# Antibody variants against a Streptomyces DUF7683 protein

The target is a DUF7683 domain-containing protein from Streptomyces, possibly a single domain of it. The antibody's site spans loops, strands and helices, mixing acidic and basic side chains with nonpolar patches.

Target sequence: MKYVVVSYDKVSEAVEEETDVSSVGAERLAELIGVPVERLVDAYPLEERHRAALSAWAGLTFAADVYDYFLEVEAD

Starting antibody Fv: VH: EVQLVQSGAEVKKPGESLKISCKGSGYTFTDNAIGWVRQMPGKGLEWMGMILLSELNTYYSEKFKVQVTISADKSISTAYLQWSSLKASDTAMYYCARINLYDYPQTAYWGQGTLVTVSS VL: DIVMTQTPLSLSVTPGQPASISCRSSQSLERPNGGHNLHWYLQKPGQSPQLLIYELSNRFSGVPDRFSGSGSGTDFTLKISRVEAEDVGVYYCMQLDRFFATFGQGTKVEIK

This is the structural model for those sequences.
Amino acid sequence: MKYVVVSYDKVSEAVEEETDVSSVGAERLAELIGVPVERLVDAYPLEERHRAALSAWAGLTFAADVYDYFLEVEAD
Amino acid sequence: EVQLVQSGAEVKKPGESLKISCKGSGYTFTDNAIGWVRQMPGKGLEWMGMILLSELNTYYSEKFKVQVTISADKSISTAYLQWSSLKASDTAMYYCARINLYDYPQTAYWGQGTLVTVSS
Amino acid sequence: DIVMTQTPLSLSVTPGQPASISCRSSQSLERPNGGHNLHWYLQKPGQSPQLLIYELSNRFSGVPDRFSGSGSGTDFTLKISRVEAEDVGVYYCMQLDRFFATFGQGTKVEIK
Repeated sequence: MKYVVVSYDKVSEAVEEETDVSSVGAERLAELIGVPVERLVDAYPLEERHRAALSAWAGLTFAADVYDYFLEVEAD
Repeated sequence: EVQLVQSGAEVKKPGESLKISCKGSGYTFTDNAIGWVRQMPGKGLEWMGMILLSELNTYYSEKFKVQVTISADKSISTAYLQWSSLKASDTAMYYCARINLYDYPQTAYWGQGTLVTVSS
Repeated sequence: DIVMTQTPLSLSVTPGQPASISCRSSQSLERPNGGHNLHWYLQKPGQSPQLLIYELSNRFSGVPDRFSGSGSGTDFTLKISRVEAEDVGVYYCMQLDRFFATFGQGTKVEIK
């Protein structure tokens, strides 16, 4: 599984950026989202608390006034 | 018990404004989303859009993007669907549904529907 | 946009006989773990839609075991092993992708 943070422009709804966060680890990401790791297979909206954790763990910068962010999952 | 209770039926004239409501109870309102679905008389179900209730982010299907406004008031666990100027073609049943983005089933709970009739 | 296409659009069934409804998606609905983003609803006359099957084949609470869902990729089937009078209404397949859902056109099921 590959885990990606995807930003969507709030106005155009187009993808702006994709950032691989697989190095955070599937179990930490699943705990953050609140789902069992085997079910971490959808696109999940990233709220303030999720973005704060990912900033701390992976150094991501969020501009939530401009973009909506999702954690998305890809099969290998 | 999860419940979604919608505002009552409306009879309106073309050009009038309208705001209908969907009140959720029996769950943590802000941990979910509310979707809106239109059903024109004798027709199928159409997705209109949704609101993520934590930060009030809205998403519209392209067909409805400038036709309606989706909003919510978190303090009273209520989502809204609003028209600034109704048309006769807005005559339909409107459903709200709770959307769970983090667990299955995602869309098990629906409001009872609000019938909107727009006629001269 | 993902287009959902149901066949047939209308079905007339003798009580106690089986019924089968097909749903086809314009894109694969397979999740990364092999699950499927495919759900079935029944709208009985004068009622809100009610969930029957979620995630391809899981029956929702209280749904009789005569209802079953199957399929993979882009082709899906709802089966009713023995149609009863209470099963009349319009059946919809549905998918939800992030912030957009699409429904099939609906299949009206009637008793002969």

All structures here are computer models, and the binding outcomes are predicted from them rather than measured. Numbering is sequential along each chain. Antibody residues are marked heavy or light, and all others belong to the target. Each variant is built on and compared with the reference, the best design so far.

## 1. Heavy Tyr59Met/Asp103Pro

What follows from changing CDR-H2 and CDR-H3 together?

Prediction: Predicted binding is far weaker. In the reference, heavy Tyr59 hydrogen-bonds to target Asp68 and heavy Asp103 forms a salt bridge with Arg39. Neither replacement offers the same chemistry, but the variant cannot be placed reliably on the target, so its contacts are unknown.

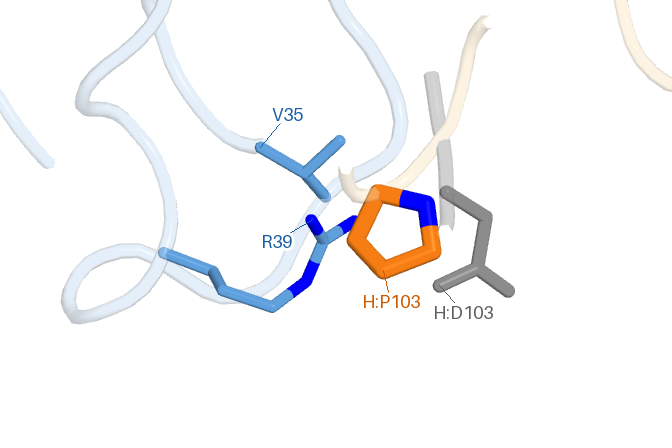
Heavy Asp103Pro overlaid on the reference pose near target Val35 and Arg39, with the old side chain gray, the new one orange and target residues blue. In every panel, a dashed line is a polar contact in that particular model; the text goes by what most predictions agree on, which may be fewer bonds.

## 2. Heavy Ser54Asp/Asp103Gly

What if one loop gains an aspartate while another loses one?

Prediction: Predicted binding is about the same, and the reference stays. Heavy Asp54 still lies against target Glu47, now pairing like charges, and heavy Gly103 gives up the Arg39 salt bridge. That bridge appears dispensable, at least in this combination.

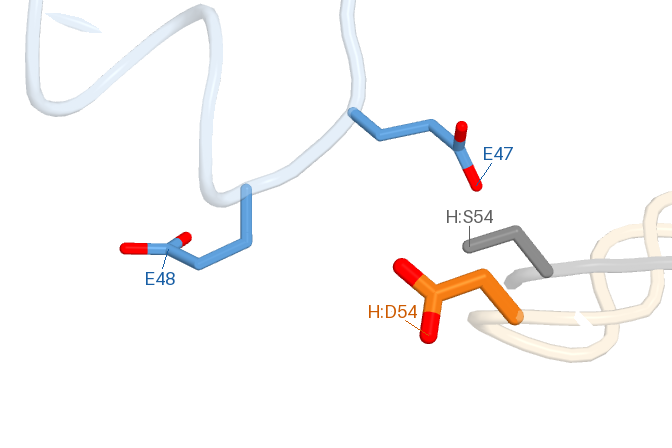
Heavy Ser54Asp beside target Glu47 and Glu48.

## 3. Heavy Tyr59Asp/Asp103Glu

How do these two acidic replacements fare?

Prediction: The predicted effect is negative. Heavy Asp59 loses the tyrosine's packing and hydrogen bond with target Asp68 and sits near the like-charged Glu13. Heavy Glu103 only grazes Arg39. Variant 2 tolerates losing that bridge, which makes the tyrosine's replacement the likelier cause.

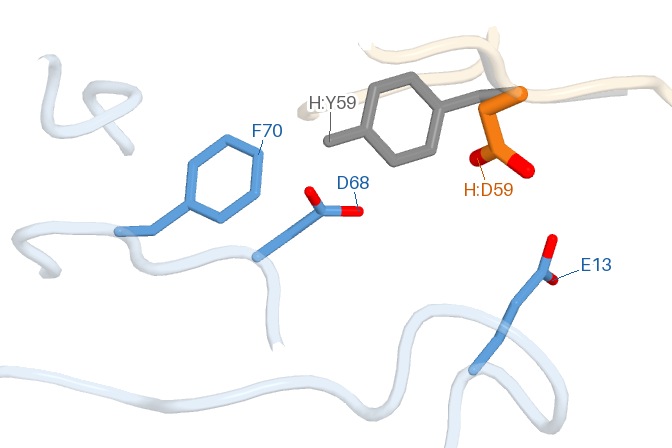
Heavy Tyr59Asp with target Glu13, Asp68 and Phe70.

## 4. Heavy Leu101Phe

What does an aromatic ring do at this CDR-H3 position?

Prediction: Predicted binding is stronger, and this variant becomes the reference. Both side chains rest on target Pro45, but a flat ring may cover the proline better. Neighboring heavy Tyr102 also gains contacts with Glu47 and His50, although CDR-H2 loses some of its own.

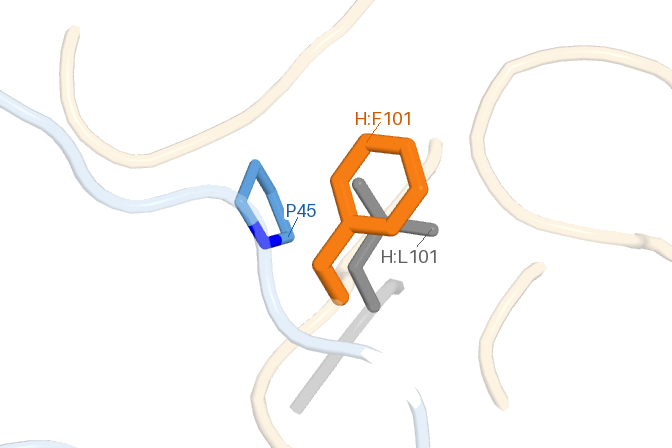
Heavy Leu101Phe at target Pro45.

## 5. Heavy Asn57Arg/Tyr102Glu

What happens when two neutral residues become charged?

Prediction: The predicted effect is strongly negative. Unlike the loosely engaged asparagine, heavy Arg57 forms a salt bridge with target Asp68, though it also approaches the positive Lys10. Heavy Glu102 loses the tyrosine's hydrogen bonds and its packing against Tyr44, Pro45, Glu47 and His50. That loss plausibly outweighs the new bridge, but either mutation could contribute.

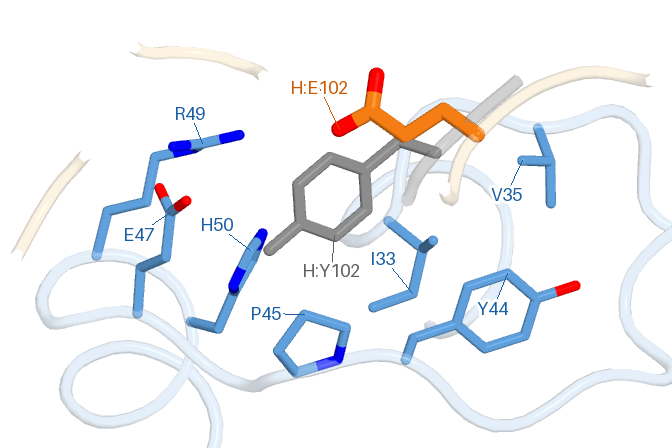
Heavy Tyr102Glu near target Tyr44, Pro45, Glu47 and His50.

## 6. Heavy Glu55Gln/light Phe100Lys

How does a shift toward positive charge play out?

Prediction: Much weaker binding is predicted. Heavy Gln55 touches target Glu48 but lacks the glutamate's hydrogen bond to that residue's backbone and its salt bridge with Arg51. Light Lys100 turns a marginal contact with Glu13 into a salt bridge, which apparently cannot compensate.

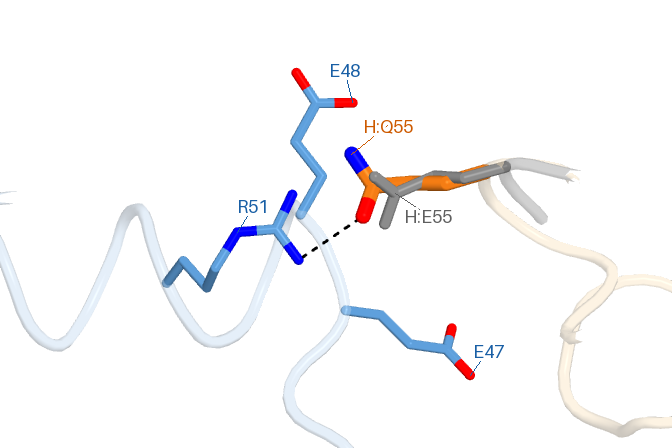
Heavy Glu55Gln with target Glu47, Glu48 and Arg51.

## 7. Heavy Leu52Arg

What comes of a long, basic side chain at this CDR-H2 position?

Prediction: The predicted effect is positive, making this the new reference. Leucine only brushes target Pro45, whereas arginine packs against it and forms salt bridges with Glu47 and Asp68. A positive charge between two acids probably explains the gain. Heavy Asp31 also picks up a bridge to Arg49.

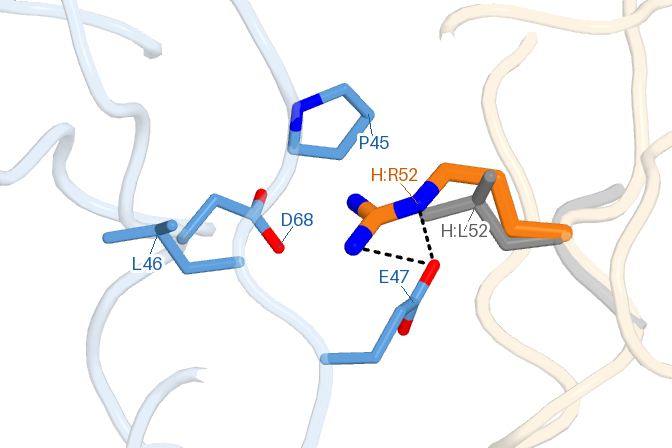
Heavy Leu52Arg among target Pro45, Leu46, Glu47 and Asp68.

## 8. Heavy Glu55Asp

What if this acid is shortened by one carbon?

Prediction: Predicted binding is far weaker. Aspartate loses the links to target Arg51 and the Glu48 backbone, pairing instead with Lys10, close to the acidic Asp68. Heavy Arg52 also loses its Glu47 bridge. The position seems to need reach as well as charge.

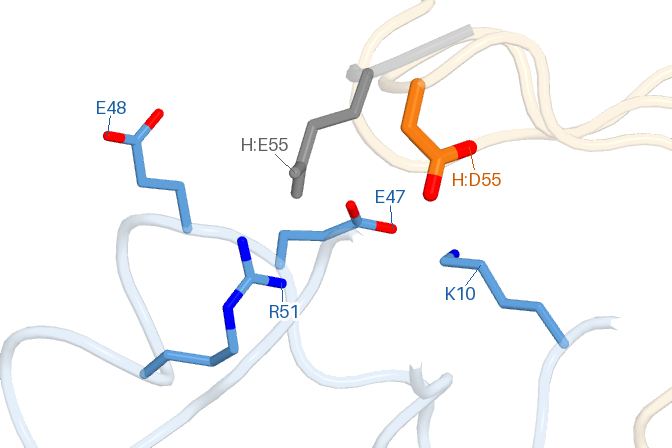
Heavy Glu55Asp with target Lys10, Glu47, Glu48 and Arg51.

## 9. Light Phe99Leu

How does leucine compare with phenylalanine in CDR-L3?

Prediction: Weaker binding is predicted. The ring spans target Tyr8, Glu13, Asp68 and Phe70, while leucine retains only Phe70. The smaller side chain probably covers too little of this patch.

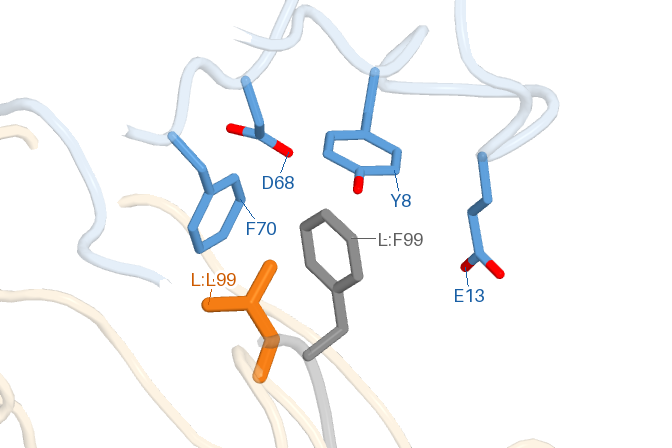
Light Phe99Leu facing target Tyr8, Glu13, Asp68 and Phe70.

## 10. Light Asn33Gly

What does removing this CDR-L1 side chain do?

Prediction: The predicted effect is neutral, so the asparagine stays. It packs against target Val41, whereas glycine hardly reaches Val41 or Met1. The asparagine's contact seems to contribute little.

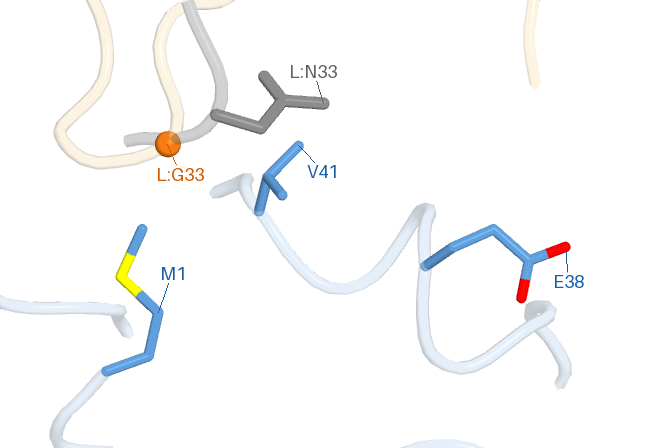
Light Asn33Gly near target Met1, Glu38 and Val41.

## 11. Heavy Tyr102Arg

How does arginine fare in place of this tyrosine?

Prediction: Predicted binding is weaker. Arginine reaches target Ile33 but sits near the like-charged Arg49. It gives up the packing against Tyr44, Pro45 and His50 and the hydrogen bond to Pro45's backbone. Together with variant 5, this suggests that neither charge substitutes for the hydroxyl-bearing ring.

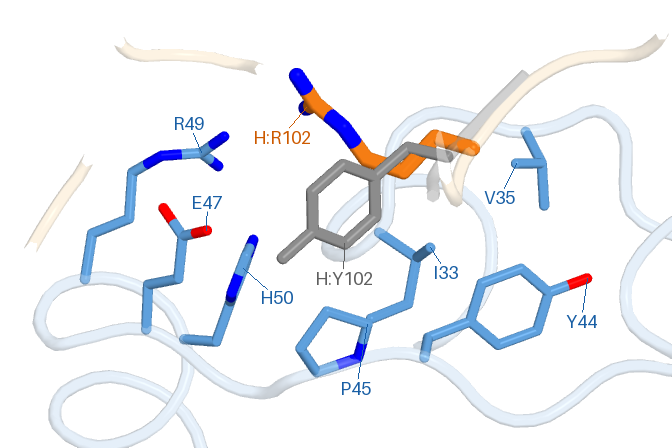
Heavy Tyr102Arg with target Ile33, Tyr44, Pro45, Arg49 and His50.

## 12. Light Asn33Met/Phe100His

What results from changing CDR-L1 and CDR-L3 together?

Prediction: Stronger binding is predicted, and both mutations enter the reference. Light Met33 keeps the contact with target Val41 and extends to the nonpolar Met1 and Val73. Light His100 packs against and hydrogen-bonds to Glu13, where phenylalanine has no lasting contact. Either or both could account for the gain.

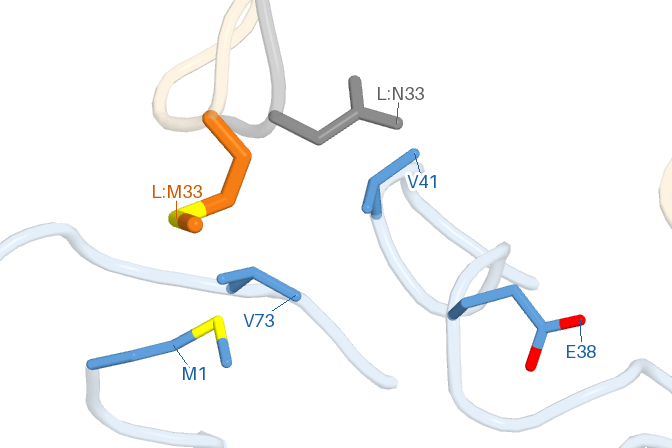
Light Asn33Met beside target Met1, Val41 and Val73.

## 13. Light Met33Tyr

What if this methionine gives way to tyrosine?

Prediction: Predicted binding is essentially unchanged, and methionine is kept. Tyrosine retains target Met1 and Val73, loses Val41, and adds contacts with Glu74 and Ala75, including a hydrogen bond to Glu74's backbone. The trade appears roughly even.

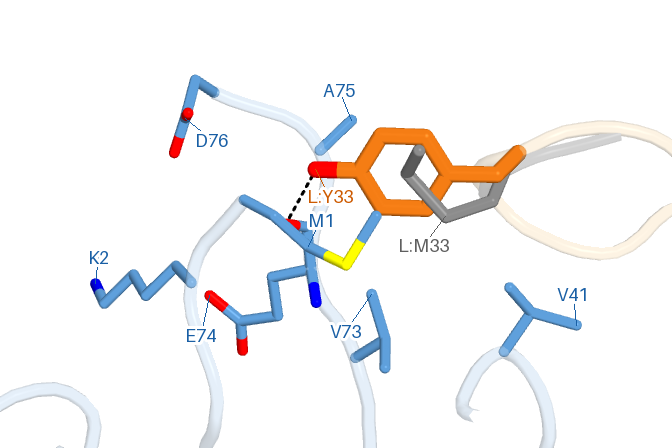
Light Met33Tyr with target Met1, Val41, Val73, Glu74 and Ala75.

## 14. Heavy Leu53Pro/Glu55Asp

How does the shorter acid behave with a proline nearby?

Prediction: The predicted effect is large and negative. Heavy position 53 makes no consistent target contact as leucine or proline. Heavy Asp55 again exchanges target Arg51 and Glu48 for Lys10, near Asp68. Proline could alter the loop, but this pair does not isolate its effect.

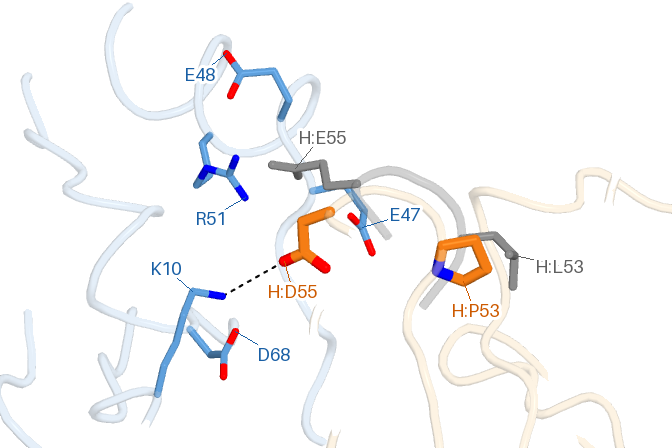
Heavy Leu53Pro/Glu55Asp with target Lys10, Glu48, Arg51 and Asp68.

## 15. Heavy Glu55Asp

What does the aspartate do alone in the current reference?

Prediction: Predicted binding is again much weaker. The same switch from target Arg51 and Glu48 to Lys10 occurs, and heavy Arg52 loses its hold on Pro45 and Glu47. Shortening the acid is enough for a large predicted loss without the proline.

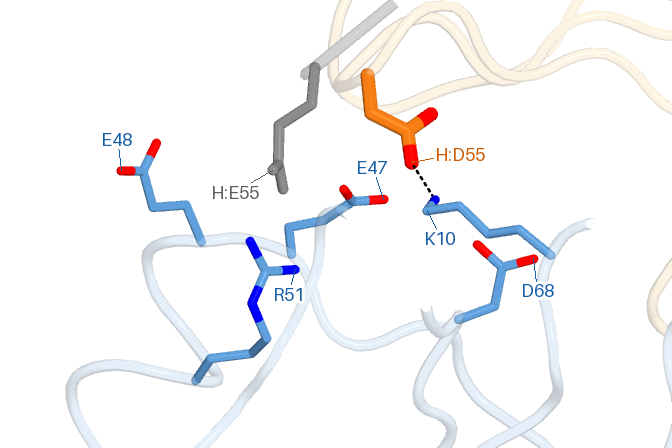
Heavy Glu55Asp near target Lys10, Glu47, Glu48, Arg51 and Asp68.

## 16. Heavy Asn57Asp

What happens when this CDR-H2 amide becomes an acid?

Prediction: The mutation has a negative predicted effect. A faint contact with target Lys10 becomes a salt bridge, but the new charge lies close to Asp68. Heavy Arg52 and light Phe99 also lose some packing. Repulsion and these disturbances probably cost more than the bridge returns.

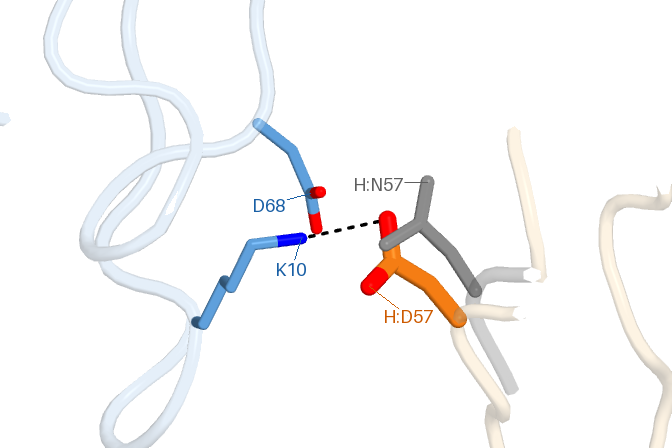
Heavy Asn57Asp with target Lys10 and Asp68.

## 17. Heavy Arg52Tyr/light Met33Ser

How do two hydroxyl-bearing replacements fare?

Prediction: Binding is predicted to be weaker. Heavy Tyr52 stays against target Pro45 but cannot form the salt bridges with Glu47 and Asp68. Light Ser33 hydrogen-bonds to Val41's backbone while losing Met1 and Val73. The tolerance of light position 33 in other variants points tentatively to the missing bridges.

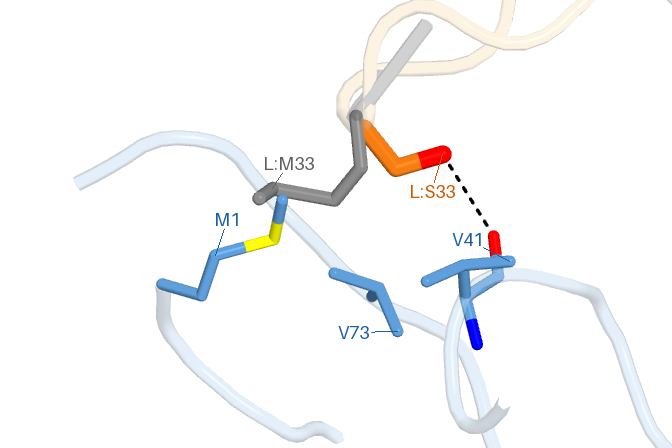
Light Met33Ser near target Met1, Val41 and Val73.

## 18. Heavy Ser54Lys/light Phe99Tyr

What do an added positive charge and a ring hydroxyl bring?

Prediction: Their predicted effect is negative. Heavy Lys54 touches target Glu47 as serine does, without forming a salt bridge. Light Tyr99 keeps the ring's contacts and adds a hydrogen bond to Asp68. Heavy Asp31 loses its Arg49 bridge, but the contacts do not clearly explain the result.

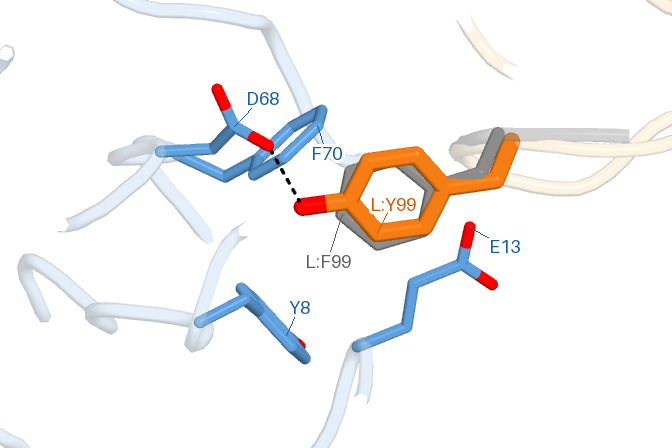
Light Phe99Tyr with target Tyr8, Glu13, Asp68 and Phe70.

## The final design

The best design overall is variant 12, which carries heavy Leu52Arg/Leu101Phe and light Asn33Met/Phe100His. Its predicted binding is far stronger than the starting design's, and its interface is modelled with confidence.

Final sequence: VH: EVQLVQSGAEVKKPGESLKISCKGSGYTFTDNAIGWVRQMPGKGLEWMGMIRLSELNTYYSEKFKVQVTISADKSISTAYLQWSSLKASDTAMYYCARINFYDYPQTAYWGQGTLVTVSS VL: DIVMTQTPLSLSVTPGQPASISCRSSQSLERPMGGHNLHWYLQKPGQSPQLLIYELSNRFSGVPDRFSGSGSGTDFTLKISRVEAEDVGVYYCMQLDRFHATFGQGTKVEIK

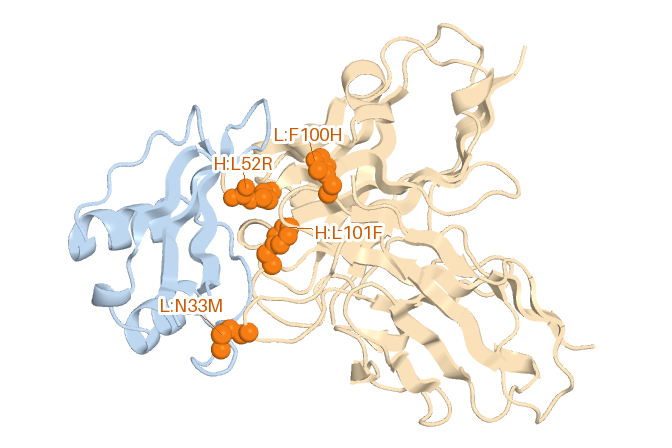
The final complex, with the target pale blue, the antibody pale orange and side chains that differ from the start as orange spheres.

## What this target wants

In CDR-H2, the predictions favor precisely placed charges: arginine at heavy 52 to bridge target Glu47 and Asp68, and glutamate at heavy 55 to reach Arg51 and the Glu48 backbone.

They also favor aromatic rings: heavy Phe101 and Tyr102 around target Pro45, and light Phe99 across Tyr8 and Phe70. Heavy Tyr59 at Asp68 and light His100 at Glu13 look useful, though the evidence comes only from paired mutations. Light position 33 is more permissive, with methionine and tyrosine about equal.

The predictions argue against shortening heavy Glu55, and probably against neutralizing it. They also disfavor a charged residue at heavy 102, leucine at light 99 and added acids near target Asp68. A new salt bridge or hydrogen bond is no guarantee of stronger predicted binding, especially when it comes with like-charge neighbors or costs existing contacts.